Sequence variants of a minibinder against an Arthrobacter DUF4365 protein

The target was a DUF4365 domain-containing protein from Arthrobacter.

Target sequence: MEMTVTVASRGPARLPQTARQERYGLAYLSDVCADAGVGVVETRPGEDHYAIDAYVVLPIGLVPVQVKCTTKKFTVRDPKHINWPIEKPWWDKWCENTAPVFILLVHVPEDETTWIDFGSDDLTTHHTAAYWVEVDKTSDSVPTSIDLARSQRFTKDTIQEWQVIYERGIGRP

Starting binder: GLSREVAIRQLEAQIKVIRSQDPDVFDSSVVDELEALLRRLRESPDDDSEAGAARALDILRQAAALIERQQ

Modelled complex:
Amino acid sequence: MEMTVTVASRGPARLPQTARQERYGLAYLSDVCADAGVGVVETRPGEDHYAIDAYVVLPIGLVPVQVKCTTKKFTVRDPKHINWPIEKPWWDKWCENTAPVFILLVHVPEDETTWIDFGSDDLTTHHTAAYWVEVDKTSDSVPTSIDLARSQRFTKDTIQEWQVIYERGIGRP
Amino acid sequence: GLSREVAIRQLEAQIKVIRSQDPDVFDSSVVDELEALLRRLRESPDDDSEAGAARALDILRQAAALIERQQ
Repeated sequence: MEMTVTVASRGPARLPQTARQERYGLAYLSDVCADAGVGVVETRPGEDHYAIDAYVVLPIGLVPVQVKCTTKKFTVRDPKHINWPIEKPWWDKWCENTAPVFILLVHVPEDETTWIDFGSDDLTTHHTAAYWVEVDKTSDSVPTSIDLARSQRFTKDTIQEWQVIYERGIGRP
Repeated sequence: GLSREVAIRQLEAQIKVIRSQDPDVFDSSVVDELEALLRRLRESPDDDSEAGAARALDILRQAAALIERQQ
């Protein structure tokens, strides 16, 4: 008879909230891409040479995406945008990229126990929405922040839009 | 049109990403094939013709197809 209490006496490891958000944001990108029938290649932790978290694999090439996950809400004062701070080292690397760069903001509730609802016998609900913006490389100065528009929802149809933008962008000097 | 220089930088970046991946996901033969495509691109004529742009784009499409097959 084998007696082991090690697994039962220790609960699952708990990541800090910021690490949970990072993993969830990448997972959400992957879910939407799977729904669209396209692959994703994630950058390994610590190998962030281009400030890019993932690449969406399209027939025309690898589309670079920086993923942010936030609990920040649309407010009464600004109901149409979420403002996200930019660090100069990120911006400089994005501007050096010869491909169009996309920023994906994945929103989750502040209460992490409500991110995914398992209450239905036959259905799982993600309490998540995502929004995107293309990095404007024509800017003369590094912005301190960018706005992500509520109307610019990231869905599986967005992947086709990214393909069009990518094709146009790689043709530029 | 797509320049050879831009296509080279794109393919170099893609190879760097793929080389960093788990070899159980992306076999070393994939990296070898991508490197061969990069050599073809580097050895191609450096002109601004429509034919040159089409050739560079075709090489990028072949690279993406190799990566896609590993998904």

All structures and binding outcomes here were predicted by computer, not measured.

1. The first mutant changed binder Leu2 to Met and Phe26 to Asp. These loop residues had rested against target Ile170 and Val41, respectively. With both swaps, the modelled complex seemed far more loosely bound and had no reliable pose. A charge beside nonpolar Val41 may have been costly, though the swaps were not tested separately.

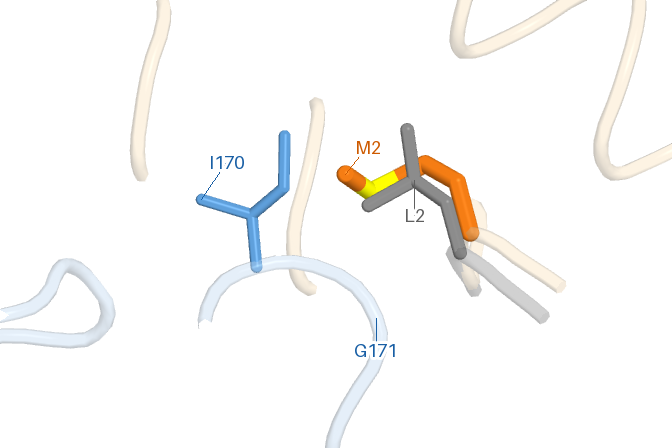
Leu2 to Met, overlaid on the earlier pose near target Ile170 and Gly171, with the old side chain gray, the new one orange and target residues blue. In every panel, a dashed line is a polar contact in that particular model; the text goes by what most predictions agree on, which may be fewer bonds.

2. Binder Ala64, which sat against target Pro59 from helix 3, went to Asp. Engineered into the working design, still the starting sequence, this swap greatly loosened predicted binding. The binder could not be placed with confidence. A larger, charged group probably fitted poorly against this nonpolar loop.

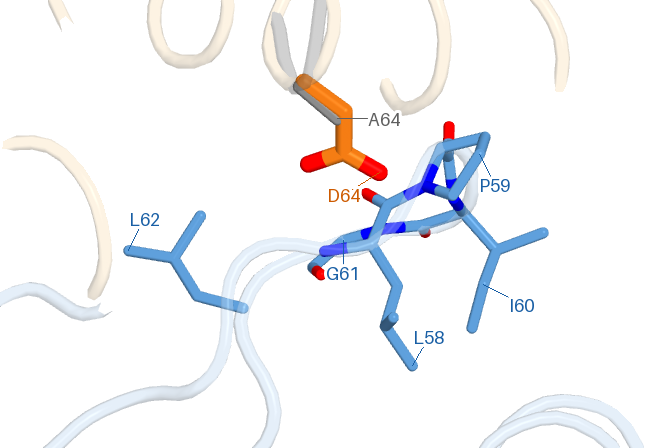
Ala64 to Asp, overlaid on the earlier pose beside target Leu58 through Leu62.

3. This mutant combined binder Gly1 to Leu and Val17 to Tyr. Gly1 had grazed target Gly171, while Val17, in helix 1, lay against target Tyr55. The pair strongly disfavored predicted binding. No dependable pose emerged, so crowding by the bulky ring at 17 was only a possible explanation.

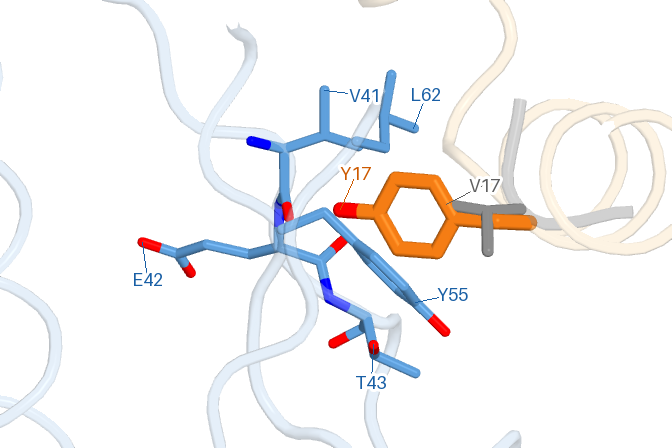
Val17 to Tyr, overlaid on the earlier pose near target Val41, Tyr55 and Leu62.

4. Binder Ser20 went to Ala and Leu60 to Ala. Ser20, in helix 1, had touched target Glu47 and hydrogen-bonded to Arg44 through its own backbone; Leu60, in helix 3, had brushed target Ile60 and Ile170. For predicted binding, the combination was very harmful, leaving the pose uncertain. Trimming Leu60 may have loosened the binder's own packing, but either swap could have been responsible.

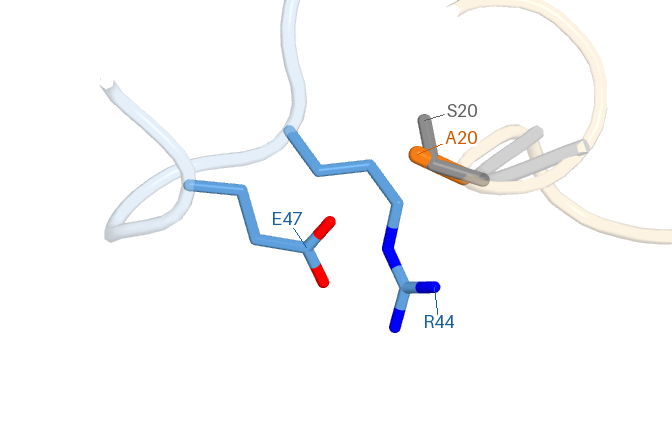
Ser20 to Ala, with target Arg44 and Glu47.

5. Binder Ile67, lying against target Val57 and Leu62 from helix 3, became Leu. Binding-wise, the mutant was predicted to be impaired, and its placement was unreliable. Since these side chains share size and nonpolar character, the patch probably preferred the branching of Ile.

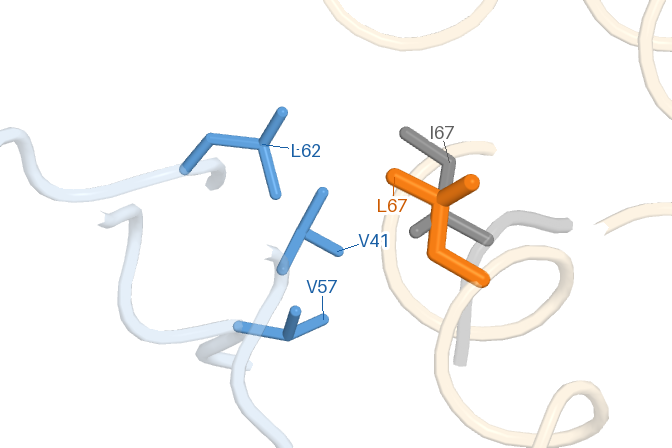
Ile67 to Leu, with target Val41, Val57 and Leu62.

6. Binder Gly1 went to Tyr and Val6 to Ile. Gly1 had only skimmed target Gly171, as Val6, in helix 1, had target Thr98 and Ile170. Swapping in both left a weaker predicted binder. Without a trustworthy pose, contacts could not explain the loss.

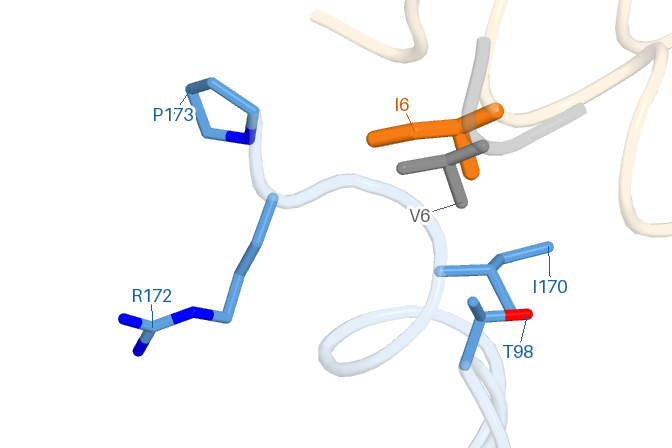
Val6 to Ile, with target Thr98, Ile170, Arg172 and Pro173.

7. This mutant paired binder Arg61 to Leu with Gln71 to Val. Arg61, in helix 3, had lightly touched target Pro59; the terminal Gln71 lay on target Gly39 and hydrogen-bonded to the Val40 backbone. With these swaps, the modelled complex seemed much more loosely bound, with no settled pose. Both removed long polar side chains, and Val may have lacked the reach of Gln.

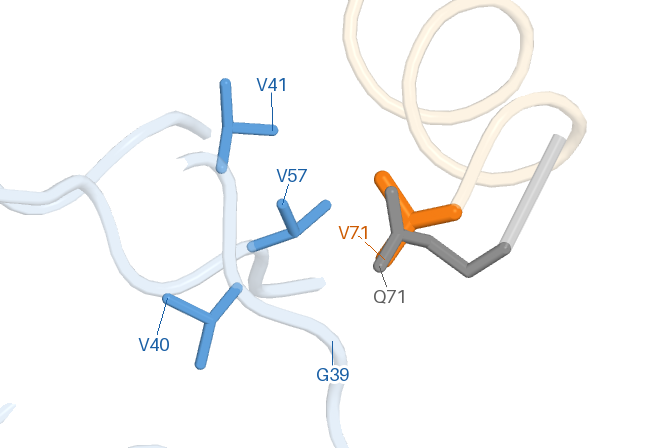
Gln71 to Val, with target Gly39, Val40, Val41 and Val57.

8. Binder Gly1 went to Glu and Gln71 to Met. Gly1 had been just within reach of target Gly171, and Gln71 had contacted target Gly39 and Val40. Engineered into the working design, the pair tightened predicted binding and was carried forward. Met71 gave up the hydrogen bond but spread across target Gly39, Val40, Val41 and Val57, while Glu1 grazed target Gly171 and Arg172. Binder Gln10 gained contact with target Ile170, although Ala13, Lys16 and Ile18 each lost one. A long nonpolar side chain plausibly suited the valine-rich strands, though Glu1 may also have helped.

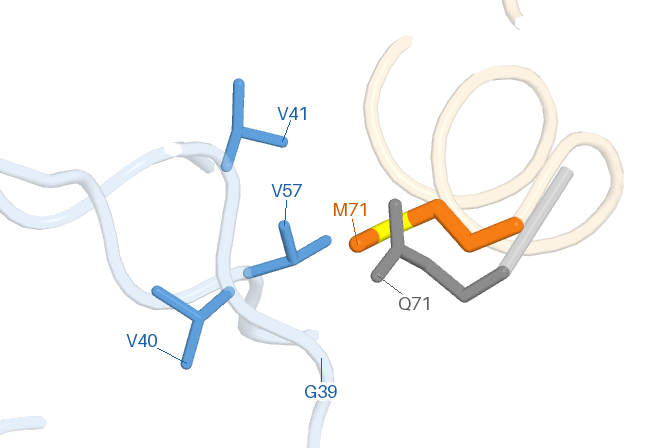
Gln71 to Met, with target Gly39, Val40, Val41 and Val57.

9. Binder Glu68, in helix 3 and only lightly touching target Val57, became Tyr. This swap disfavored predicted binding and was dropped. Tyr68 leaned on Val57 and hydrogen-bonded to the target Gly37 backbone, but binder Leu2 lost a backbone hydrogen bond with target Gly171, and Lys16 left target Tyr50. A small shift of the whole binder may have outweighed the local gains.

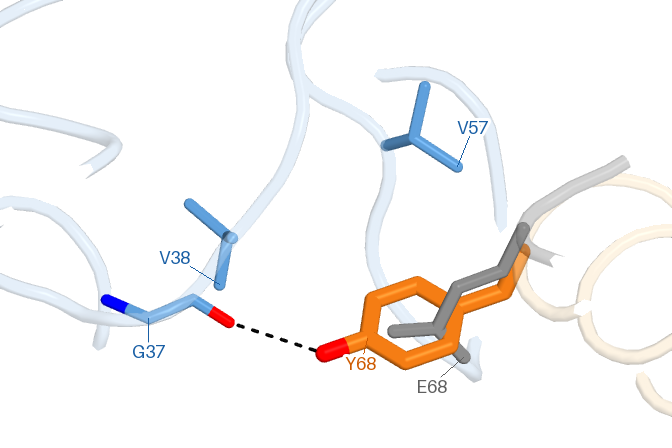
Glu68 to Tyr, with target Gly37, Val38 and Val57.

10. Binder Ala13, in helix 1 and by now without a steady target contact, went to Met. For predicted binding, the swap was beneficial, and it joined the working design. Met13 reached target Tyr50 and Tyr55, its flexible chain apparently filling space beside the rings that Ala had left empty.

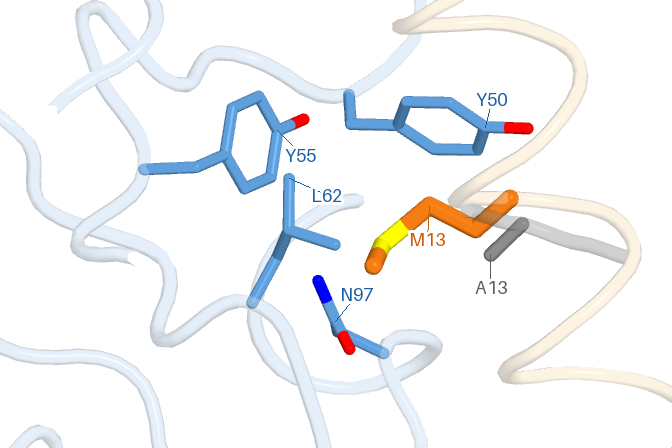
Ala13 to Met, with target Tyr50, Tyr55, Leu62 and Asn97.

11. Binder Met13, nestled against target Tyr50 and Tyr55, then went to Phe. Binding-wise, the mutant was predicted to be impaired, so Met stayed. Phe13 touched the same tyrosines, but binder Arg9 came away from target Thr98. The rigid ring perhaps fitted this space less easily than Met.

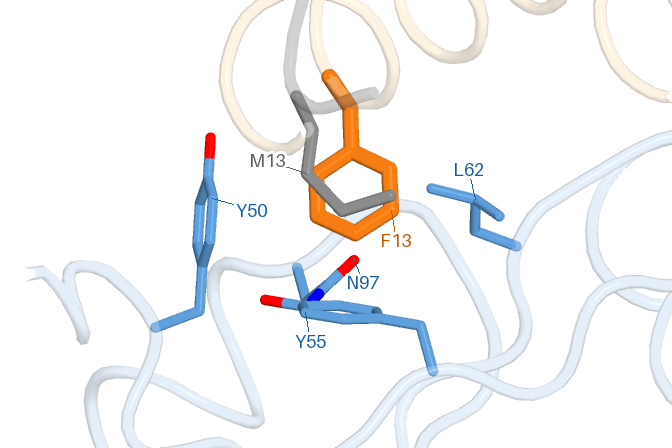
Met13 to Phe, with target Tyr50, Tyr55, Leu62 and Asn97.

12. Binder Asp22 went to Glu and Leu60 to Val. Asp22, in a loop, had brushed target Arg44, and Leu60 had brushed target Ile60. Swapping in both left a far weaker predicted binder. Those light contacts persisted, but binder Leu2, Arg61 and Met71 lost their hold on target Ile170, Ile60 and Val40, respectively. As in mutant 4, a smaller residue at 60 was suspect but not isolated.

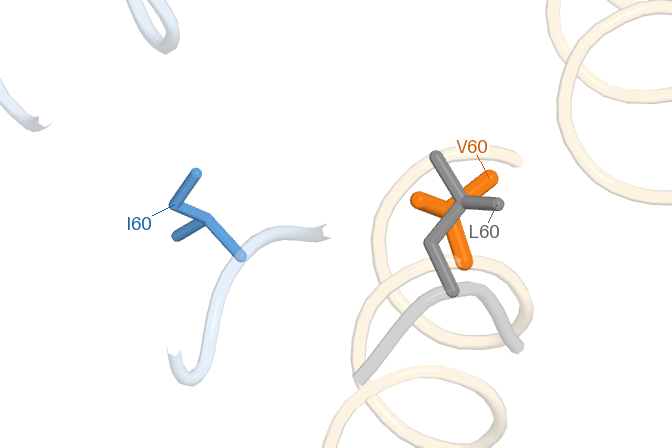
Leu60 to Val, with target Ile60.

13. Binder Arg61, now resting on target Ile60, became Phe. With this swap, the modelled complex seemed far more loosely bound. Phe61 touched both target Pro59 and Ile60, so packing did not explain the drop. Together with mutant 7, this suggested that the charge or flexibility of Arg mattered.

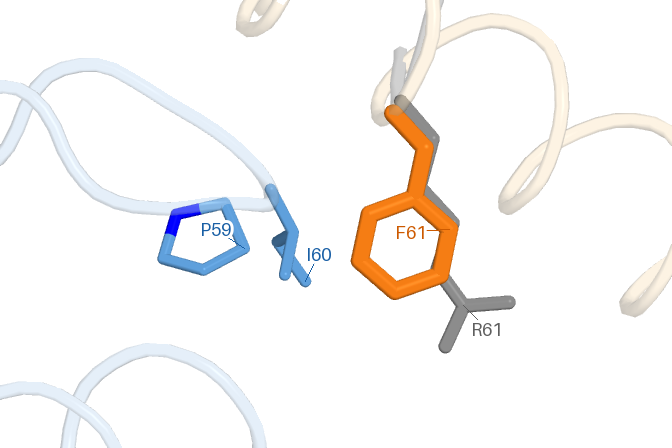
Arg61 to Phe, with target Pro59 and Ile60.

14. This mutant changed binder Leu60 to Phe and Met71 to Tyr. Leu60 had skimmed target Ile60, while Met71 covered target Gly39, Val40, Val41 and Val57. Engineered into the working design, the pair roughly preserved predicted binding and was not adopted. Tyr71 covered the same patch, and Phe60 reached target Ile170. Binder Arg61 gained a salt bridge with target Glu167, while Met13 left target Tyr55. Large side chains appeared tolerable at both positions, unless their effects cancelled.

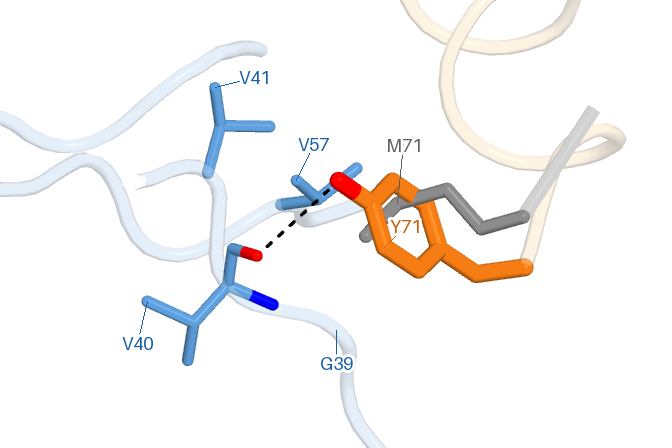
Met71 to Tyr, with target Gly39, Val40, Val41 and Val57.

15. Binder Gln14, in helix 1 against target Leu62, went to Tyr. This swap within the binding region favored predicted binding and was kept. Tyr14 lay over target Gly61 and Leu62 and hydrogen-bonded to the Leu62 backbone and to target Tyr166. Binder Arg61 also formed the salt bridge with target Glu167, and Ala64 shifted from target Ile60 to Gly61. Tyr probably worked by combining a broad ring with a far-reaching hydroxyl.

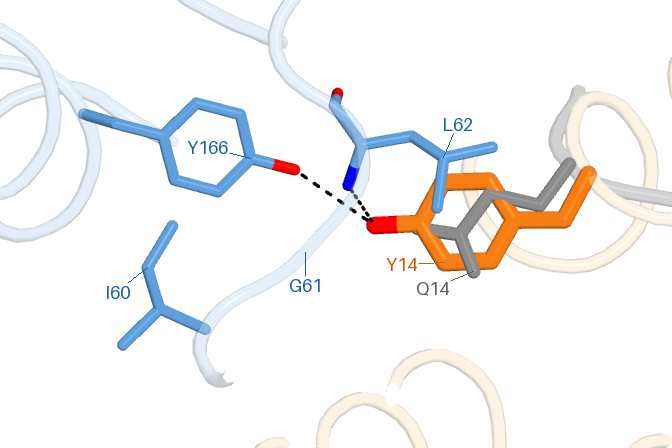
Gln14 to Tyr, with target Ile60, Gly61, Leu62 and Tyr166.

16. Binder Val6 went to Ser and Gln21 to Asp. Val6 had contacted target Thr98 and Gly171; Gln21, in a loop, had touched target Val41 and Arg44 and hydrogen-bonded to the Glu42 backbone. For predicted binding, the pair was beneficial, and both entered the working design. Ser6 kept only Thr98, and Asp21 merely grazed Val41 and Glu42. However, binder Val17 and Phe26 settled onto target Val41, and Glu68 onto target Val57. The shorter or smaller side chains may have let their neighbors seat better, though neither swap could be credited alone.

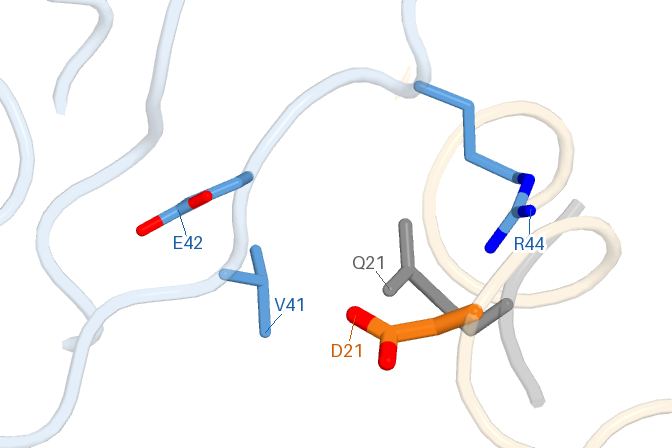
Gln21 to Asp, with target Val41, Glu42 and Arg44.

17. Binder Tyr14 went to His and Glu68 to Val. Tyr14 had engaged target Gly61, Leu62 and Tyr166, while Glu68 lay on target Val57. Binding-wise, the mutant was predicted to be severely impaired, and it was dropped. His14 kept the Gly61 and Leu62 contacts but lost the hydrogen bond to Tyr166, which binder Gln10 took up in place of target Asn97. Val68 still touched Val57. His may have been too short, though losing Glu68 had also been costly in mutant 9.

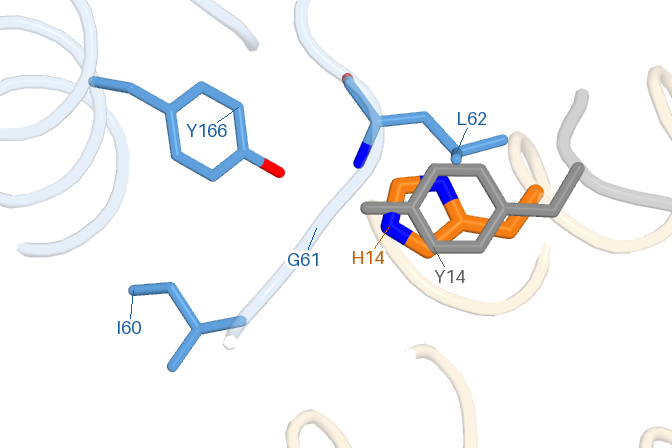
Tyr14 to His, with target Ile60, Gly61, Leu62 and Tyr166.

The best design was mutant 16, carrying Gly1 to Glu, Val6 to Ser, Ala13 to Met, Gln14 to Tyr, Gln21 to Asp and Gln71 to Met. It was predicted to bind far better than the start, with a confidently modelled interface.

Final binder: ELSRESAIRQLEMYIKVIRSDDPDVFDSSVVDELEALLRRLRESPDDDSEAGAARALDILRQAAALIERQM

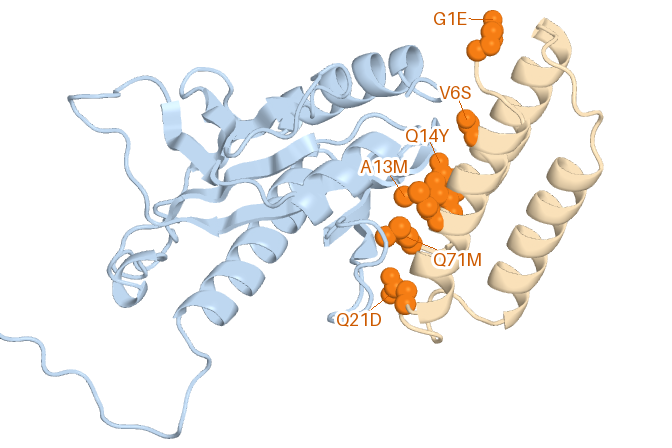
The final complex, with the target pale blue, the binder pale orange and side chains differing from the start as orange spheres.

Overall, the predictions favored a binder that covered the target's nonpolar strands with helices 1 and 3. In helix 1, single swaps supported flexible Met13 against target Tyr50 and Tyr55, and Tyr14 over target Gly61 and Leu62 with a hydrogen bond to Tyr166. Binder Gln10 added hydrogen bonds to target Asn97 and Thr98, while nonpolar Val17 and Phe26 covered target Val41. In helix 3, the predictions favored Arg61 near target Glu167, small Ala64 beside target Gly61, and Ile67 and Glu68 on target Val57. Paired swaps pointed less firmly to a long, largely nonpolar residue at binder position 71 and at least the bulk of Leu at 60.

The swaps to avoid on these predictions were Phe at binder position 13 or 61, Asp at 64, Leu at 67 and Tyr at 68. His14, Tyr17, Asp26 and Val71 were suspect, but appeared only alongside other swaps. Added contact alone did not ensure better predicted binding, particularly when contacts elsewhere slipped.